Scientist: The target is TrbC, a pilin assembly protein of type-F conjugative transfer: MKKLFLAILISLSTSFSYADNETESLNMEQNKNELAYFLSSSIPEKTLASLIKAAENQGVPVYFNGLIDDSVDKTAKYMLYLVQKYKIQGVEIDPNRFEYYGVKAVPALVKRCGEAFDIIYGSGSILQSLSIIDSEGDCRYEK

The starting nanobody, numbered sequentially, is: QVQLQESGGGLVQAGGSLRLSCAASGNTFSIYFMGWYRQAPGKEREFVAAILSSGTTDYADSVKGRFTISRDNAKNTVYLQMNSLKPEDTAVYYCASGFPAYWGQGTQVTVSS

The predicted pose of the binder on its target:
């Protein structure tokens, strides 16, 4: 089932300040411009590898919400297999970014412009998704 | 970019111990997963040990009870304490961040009989 939502969300995180360097210390209150691509191991292997490669080619980081079956071993083995078979870079796990942007489904592309961000869902190409954001999103005026 | 630098490898007799270190530098804002992989001559790279930012650890079956992974979050450094080393532990050991988003250059561990 293909879902395409153009969601224009302005989300100000609560005033959390992370005082140390743990993964949960990522300071989303820094008004940074970023691109982020959200995927999951639930995406079939060939499609997942193709999407990761597409993100790599565009310089867009890829994030998973968590571990496969809550298993470090299973996750590490599966991702190593993909990296070697498809010649792709791996992914990061960052549940804080999923929560901050309110990512509800994958694939999802986020473009953040300062305190605002746009999110678009679905399997369209990253370039097509950016074109939609750049024509209709809150970040369309970002220099 | 994350840069990972391993150290602590070398030659050791079977039954001996080594401690590997991996220092992470650069833009390391998300270090949820740090881990060790290894590659023996003629074999594919394999998972060895991992530690999450929460302190949760996991190990390959072949090293459980002999290897201990730990981290110092303030220094962005991960350690692998390797005890009761066997000749089959001989490999290049690689530090990794993410799954795996970044690799170190590797450090050679050689365990002699």
């Amino acid at each position: 089932m293909k879902k395409l939502f153009l969601a224009i969300l302005i989300s100000l995180s609560t005033s959390f300040s992370y005082a140390d360097n743990e993964t949960e210390s990522l300071n989303m209150e820094q008004n940074k411009n970023e691109l982020a691509y959200f995927l999951s191991s639930s995406i079939p292997e060939k499609t997942l590898a193709s999407l990761i490669k597409a993100a790599e080619n565009q310089g867009v980081p890829v994030y998973f919400n968590g571990l496969i079956d809550d298993s470090v071993d299973k996750t590490a083995k599966y991702m190593l297999y993909l990296v070697q078979k498809y010649k792709i870079q791996g992914v990061e796990i960052d549940p804080n970014r999923f929560e901050y942007y309110g990512v509800k489904a994958v694939p999802a592309l986020v473009k953040r412009c300062g305190e605002a961000f746009d999110i678009i869902y679905g399997s369209g190409s990253i370039l097509q998704s950016l074109s939609i954001i750049d024509s209709e999103g809150d970040c369309r005026y970002e220099k | 970019q994350v840069q990972l630098q391993e150290s602590g490898g070398g030659l050791v007799q079977a039954g001996g111990s080594l401690r590997l270190s991996c220092a992470a530098s650069g833009n390391t804002f998300s270090i949820y997963f740090m881990g060790w992989y290894r590659q023996a001559p003629g074999k594919e790279r394999e998972f060895v040990a991992a530690i999450l930012s929460s302190g949760t650890t996991d190990y390959a079956d072949s090293v459980k009870g002999r290897f201990t992974i730990s981290r110092d979050n303030a220094k962005n450094t991960v350690y692998l304490q390797m005890n009761s080393l066997k000749p089959e532990d001989t490999a290049v050991y690689y530090c990794a961040s993410g799954f795996p988003a970044y690799w170190g250059q590797g450090t050679q561990v050689t365990v002699s009989s």

Where does it sit?

Colleague: Across a target helix carrying Val72, Ala76 and Leu80 and a strand running from Val91 to Ile93. The nanobody's CDR3 pairs backbones with target Gly90 and Val91, while framework aromatics cover the helix. All structures and binding effects here are computed, not measured, and may be mistaken.

Scientist: Where does a candidate with arginine in place of Ala50 and leucine in place of Phe99 land against the start?

Colleague: Far below it, with no reliable pose predicted. In CDR3, Phe99 nestles among target Leu67, Thr75, Ala76, Met79 and Ile93; in CDR2, Ala50 grazes target Val72. Leucine may underfill that hydrophobic pocket, or arginine may crowd its edge.

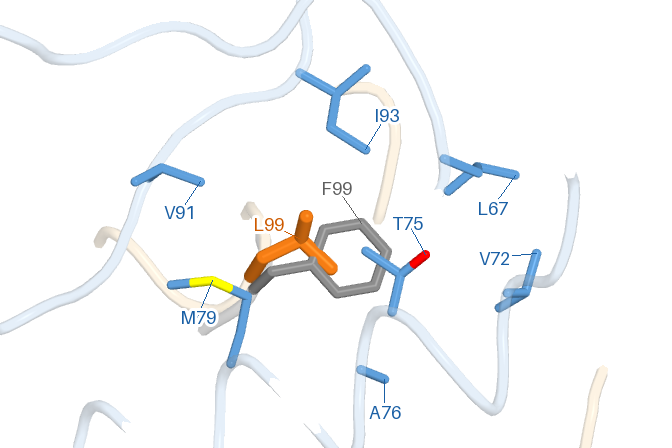
Leucine in place of Phe99 near target Leu67, Met79 and Ile93, with the old side chain gray, the new orange and the target blue. Throughout, dashed lines are the polar contacts of just the one model drawn; a bond that most other predictions lack is treated as absent in the text.

Scientist: Are valine in place of Ile31 and glutamine in place of Ser53 expected to increase affinity?

Colleague: No, little change is expected. Neither original residue holds a steady contact. In CDR1, valine brushes target Thr23 and Glu24; in CDR2, glutamine brushes target Asp20, Asn21 and Glu24. Even a new hydrogen bond from binder Ser30 to target Glu92 brings no net gain.

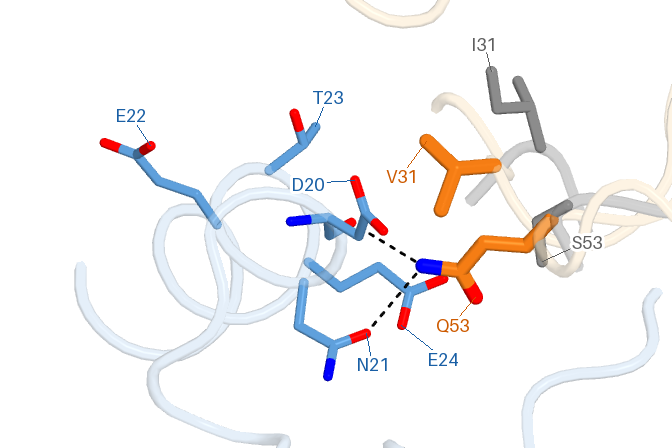
Valine in place of Ile31 and glutamine in place of Ser53, beside target Asp20 through Glu24.

Scientist: Would I regret ordering alanine in place of Leu52?

Colleague: No, predicted binding improves greatly, making this the parent. The CDR2 leucine rests against target Val72, whereas alanine touches nothing steadily, and binder Phe29 now meets target Glu34. Perhaps leucine crowds the site, though the contacts don't establish that.

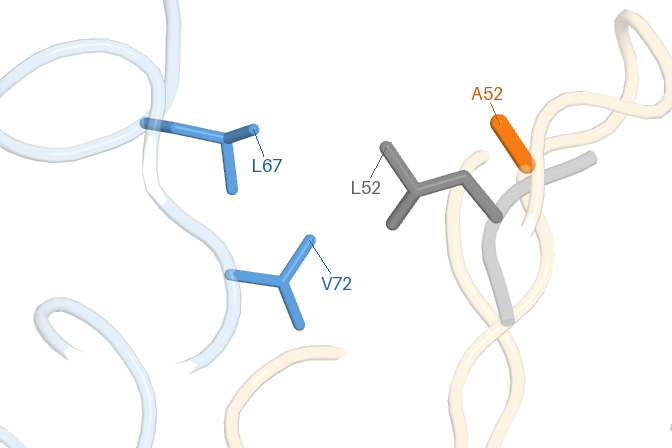
Alanine in place of Leu52, near target Leu67 and Val72.

Scientist: Where do arginine in place of Ile31 and tryptophan in place of Gly98 leave us?

Colleague: Far below the parent, without a dependable predicted pose. Ile31 only skims target Glu92, but Gly98 in CDR3 hydrogen-bonds to it through the backbone. Such a close approach may leave no room for tryptophan, although arginine could contribute.

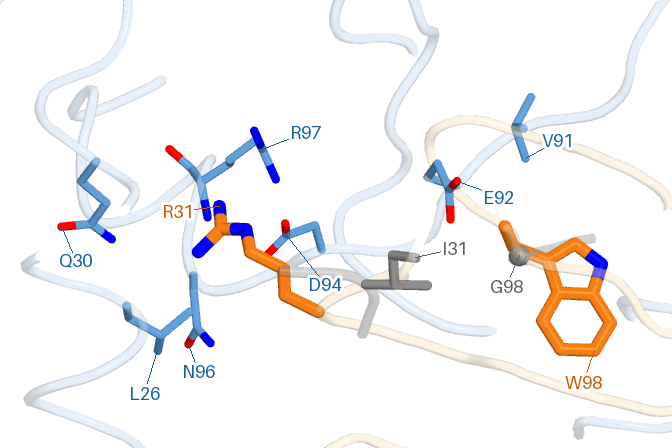
Arginine in place of Ile31 and tryptophan in place of Gly98, overlaid on the parent's pose near target Glu92 and Asp94.

Scientist: Should tyrosine in place of Phe33 and glycine in place of Pro100 raise affinity?

Colleague: Yes, an increase is expected, and both carry forward. The CDR1 ring keeps target Leu67 and Ile93 but leaves Val72, while glycine preserves the backbone bond to target Gly90. Binder Phe29 shifts from target Glu34 to Met28, binder Arg45 gains target Leu80, and binder Tyr32 loses target Asp94. Glycine may let CDR3 settle better, but neither mutation can take sole credit.

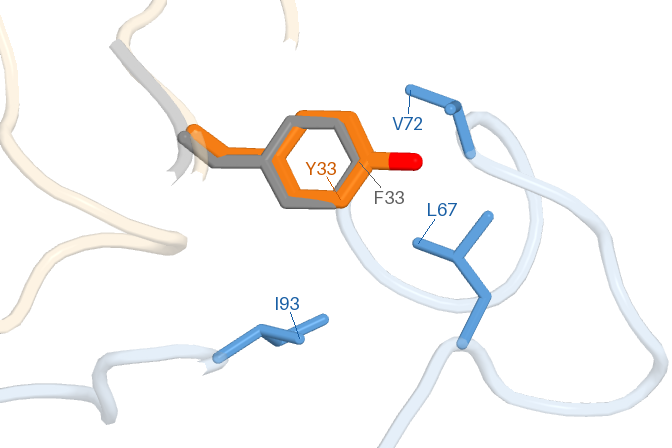
Tyrosine in place of Phe33, with target Leu67, Val72 and Ile93.

Scientist: Would I regret tryptophan in place of Phe29 with aspartate in place of Gly100?

Colleague: Probably; predicted binding worsens. The CDR1 ring trades target Met28 for Arg97. Aspartate keeps the bond to target Gly90, touches Val83 and hydrogen-bonds to the Leu80 backbone. Placing charge against those hydrophobic residues may cost more than it earns, or tryptophan may be responsible.

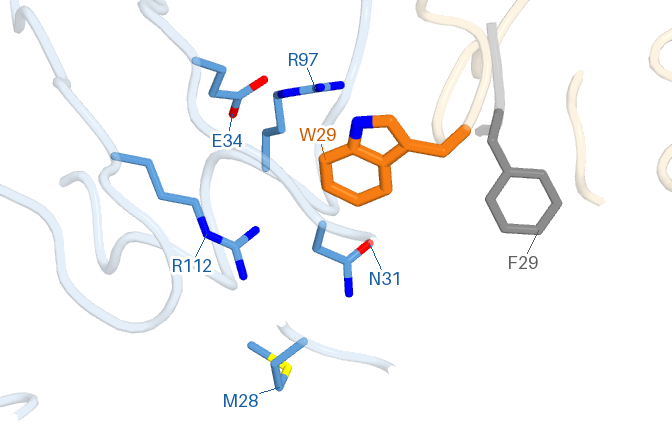
Tryptophan in place of Phe29, near target Met28 and Arg97.

Scientist: How does alanine in place of Gly98 with arginine in place of Gly100 compare with the parent?

Colleague: Far below it in the prediction, with no trustworthy pose. These glycines make backbone hydrogen bonds to target Glu92 and Gly90, respectively. Added side chains might obstruct that fit at either position.

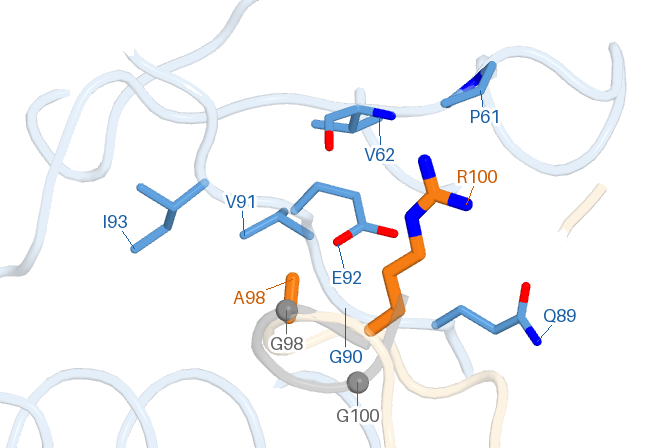
Alanine in place of Gly98 and arginine in place of Gly100, superimposed on the parent's pose beside target Gly90 and Glu92.

Scientist: Is tyrosine in place of Phe99 expected to strengthen binding?

Colleague: No, a large decrease is expected, and the pose becomes uncertain. The parent's ring is surrounded by largely nonpolar target side chains, now including Val72. An added hydroxyl probably finds neither room nor a partner.

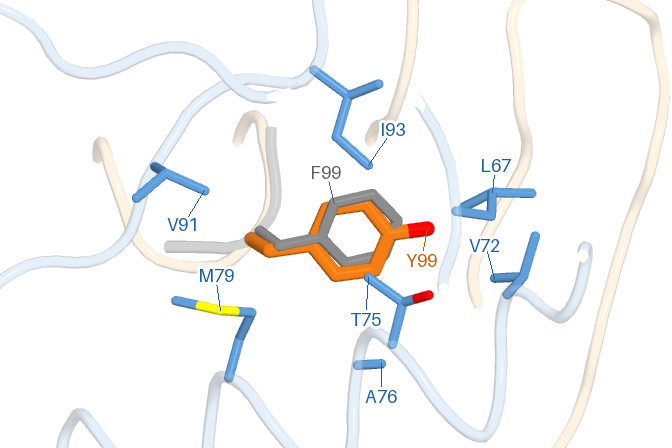
Tyrosine in place of Phe99, among target Leu67, Val72, Met79 and Ile93.

Scientist: Would I regret pairing tyrosine in place of Phe99 with serine in place of Gly100?

Colleague: Probably; predicted binding is much worse than the parent's. Both backbone bonds survive, and the ring keeps its pocket contacts except target Val72. Those contacts hardly explain the drop, but tyrosine alone also fares poorly.

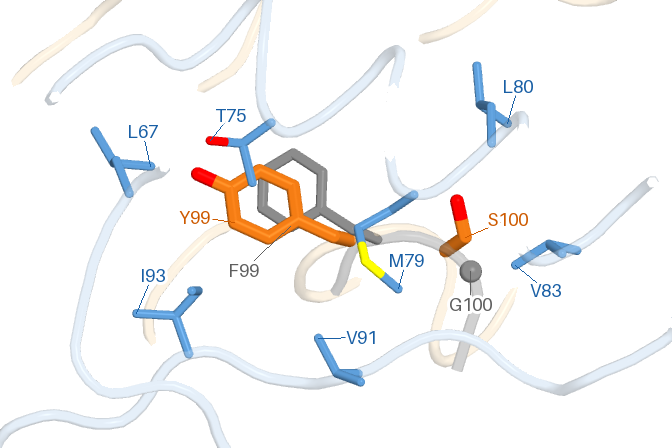
Tyrosine in place of Phe99 and serine in place of Gly100, near target Met79, Leu80 and Val91.

Scientist: Where does tryptophan in place of Phe99 land?

Colleague: Far below the parent, in a different predicted pose. It loses target Leu67 and Val72, and a hydrogen bond to the target Val91 backbone replaces the backbone-to-backbone pairing. The double ring seems too large to sit as phenylalanine does.

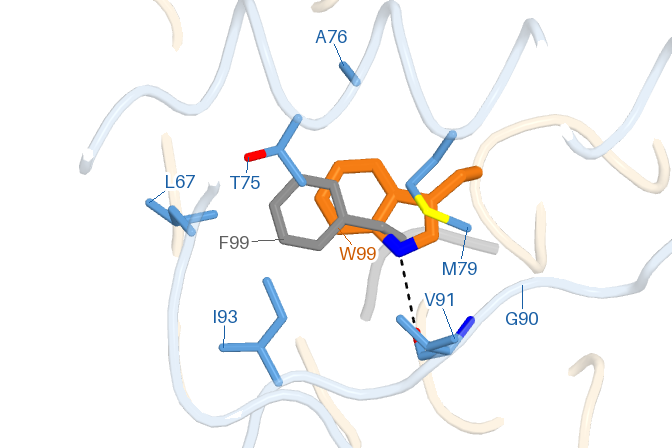
Tryptophan in place of Phe99, beside target Ala76, Met79 and Val91.

Scientist: Should lysine in place of Gly100 increase affinity?

Colleague: No, a steep decrease is expected, with no convincing pose. Glycine lies against target Gly90, where a long, charged side chain probably fits badly. That would also account for the candidate with arginine there.

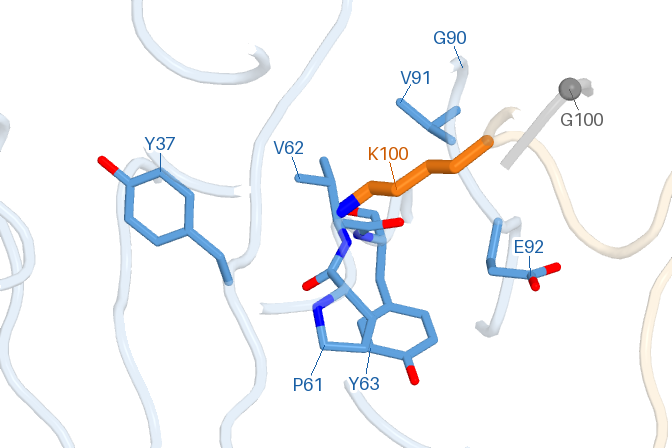
Lysine in place of Gly100, laid onto the parent's pose near target Pro61, Tyr63 and Gly90.

Scientist: Is histidine in place of Phe99 an order I'd regret?

Colleague: Probably; predicted binding falls sharply and no clear pose emerges. Histidine is aromatic but smaller and more polar, so it likely sheds water without compensation between target Leu67, Met79 and Ile93.

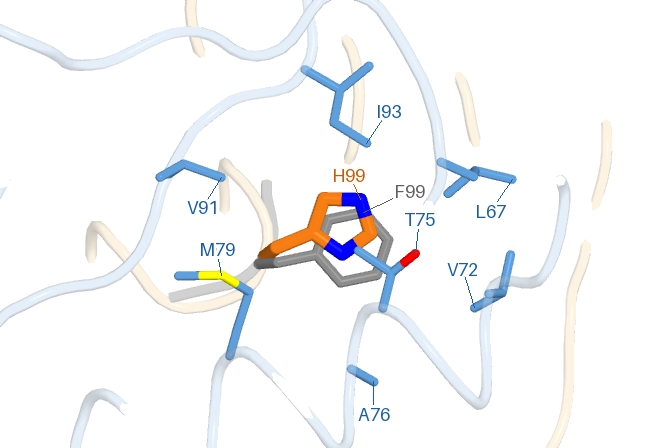
Histidine in place of Phe99, overlaid on the parent's pose among target Leu67, Met79 and Ile93.

Scientist: Where does the candidate with arginine in place of Tyr33 and glycine in place of Tyr102 fall?

Colleague: Far below the parent, lacking a credible predicted pose. Tyr33 covers target Leu67 and Ile93, a greasy patch ill suited to charge. Tyr102 only grazes target Pro61 and Glu92, but removing it might loosen CDR3.

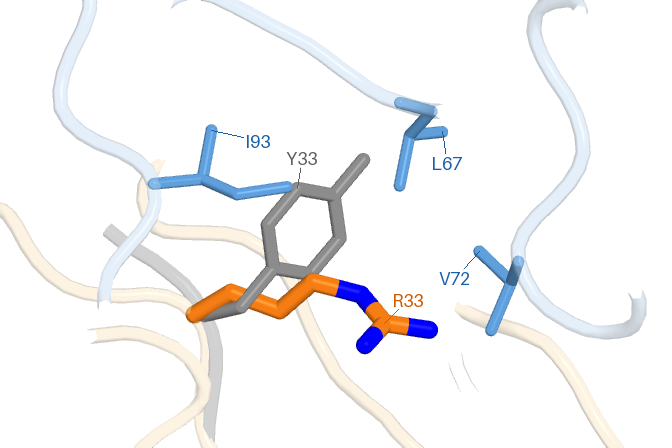
Arginine in place of Tyr33, superimposed on the parent's pose near target Leu67 and Ile93.

Scientist: Are valine in place of Phe29 and tyrosine in place of Asp58 expected to help binding?

Colleague: No, a large loss is expected, and the pose changes. Position 29 leaves target Met28 and just brushes Gly90. Position 58, in CDR2, extends from target Val72 to Leu67 and Ile93 too. Those extra contacts belong to a different arrangement and don't explain the loss.

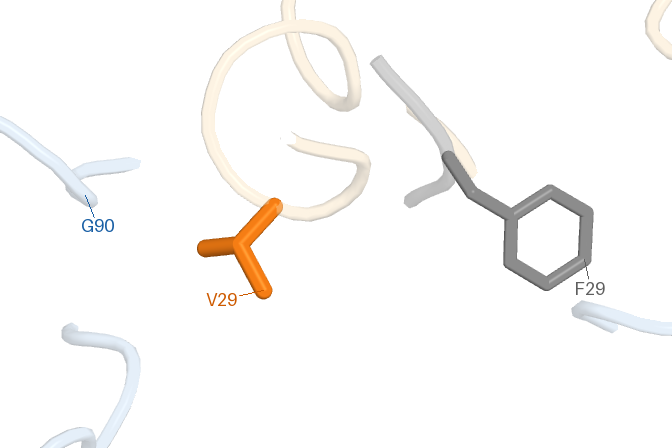
Valine in place of Phe29 near target Gly90, with the parent laid onto the new pose.

Scientist: Would I regret tyrosine in place of Asp58 with threonine in place of Gly100?

Colleague: Not really; predicted binding is about unchanged, so the parent stays. Tyrosine keeps target Val72, and threonine adds target Leu80 while retaining the Gly90 bond. Binder Tyr32 loses target Ile93, and binder Arg45 loses target Leu80. Both mutations appear tolerable together, though their effects could cancel.

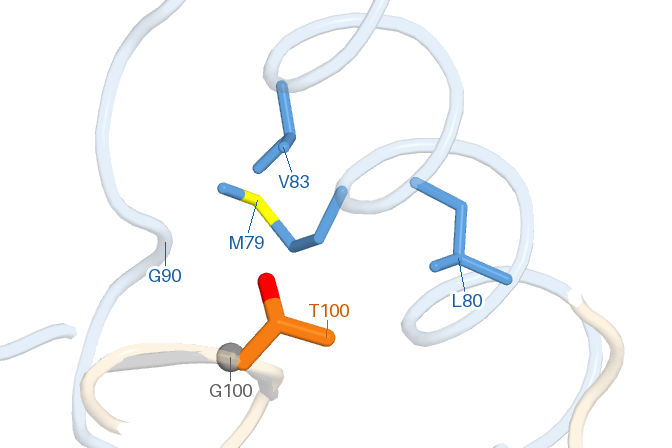
Threonine in place of Gly100, near target Leu80, Val83 and Gly90.

Scientist: Where do valine in place of Tyr33 and phenylalanine in place of Tyr102 put us?

Colleague: Far below the parent, as predicted binding goes. Valine scarcely reaches target Leu67 and Ile93, though phenylalanine leans on target Pro61. Binder Arg45 and Phe47 lose target Leu80 and Val72, respectively, and binder Asp58 meets the like-charged target Asp73. Losing the ring at 33 plausibly unsettles the interface, but it isn't isolated.

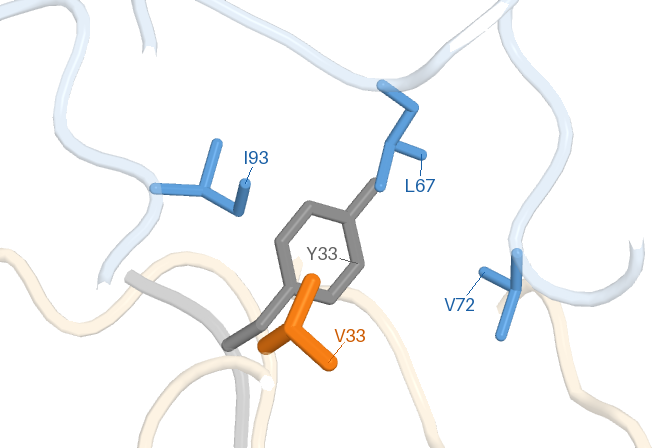
Valine in place of Tyr33, with target Leu67, Val72 and Ile93.

Scientist: Should serine in place of Phe29 and alanine in place of Thr57 raise affinity?

Colleague: Yes, an increase is expected, and both are kept. Serine touches target Asn27, where phenylalanine touched Met28, and binder Tyr32 loses target Ile93. Position 57, in CDR2, has no steady contact either way. A small polar residue may suit that edge, but the contacts don't settle which mutation helps.

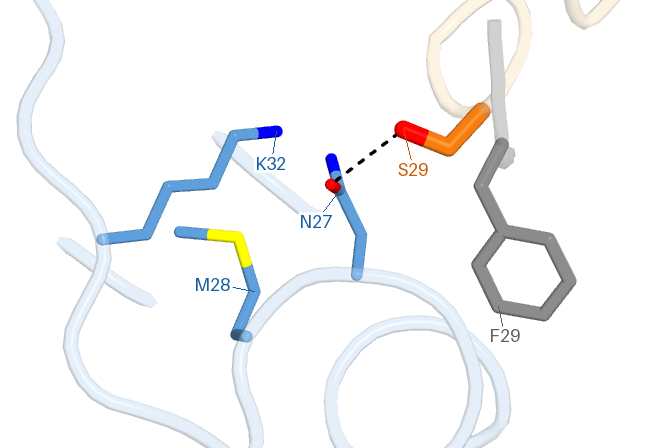
Serine in place of Phe29, near target Asn27, Met28 and Lys32.

Scientist: Which design is best overall?

Colleague: That one, predicted to bind far better than the start, in a confident pose. It carries Ser29, Tyr33, Ala52, Ala57 and Gly100: QVQLQESGGGLVQAGGSLRLSCAASGNTSSIYYMGWYRQAPGKEREFVAAIASSGTADYADSVKGRFTISRDNAKNTVYLQMNSLKPEDTAVYYCASGFGAYWGQGTQVTVSS

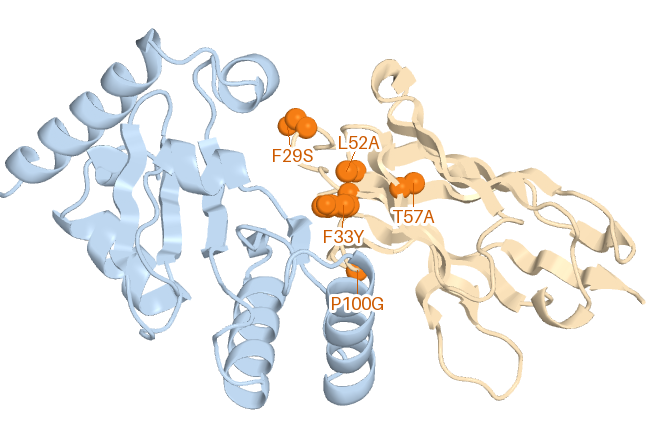
The final complex, with the target pale blue, the nanobody pale orange and side chains differing from the start as orange spheres.

Scientist: So what does this target want?

Colleague: The predictions favor phenylalanine at binder position 99, filling the pocket lined by target Leu67, Val72, Ala76, Met79 and Ile93. Glycines on either side suit close backbone bonding along target Gly90 to Glu92, although threonine at 100 seems tolerable alongside Tyr58.

They also favor an aromatic ring at binder position 33 over target Leu67 and Ile93, alanine over leucine at 52, and, more tentatively, Ser29 with Ala57. The framework's Tyr37, Arg45 and Trp103 cover target Leu80, while its Phe47 covers target Val72 and Ala76. The changes to avoid are larger or more polar rings at 99, charge at 100 and, less certainly, any side chain at 98.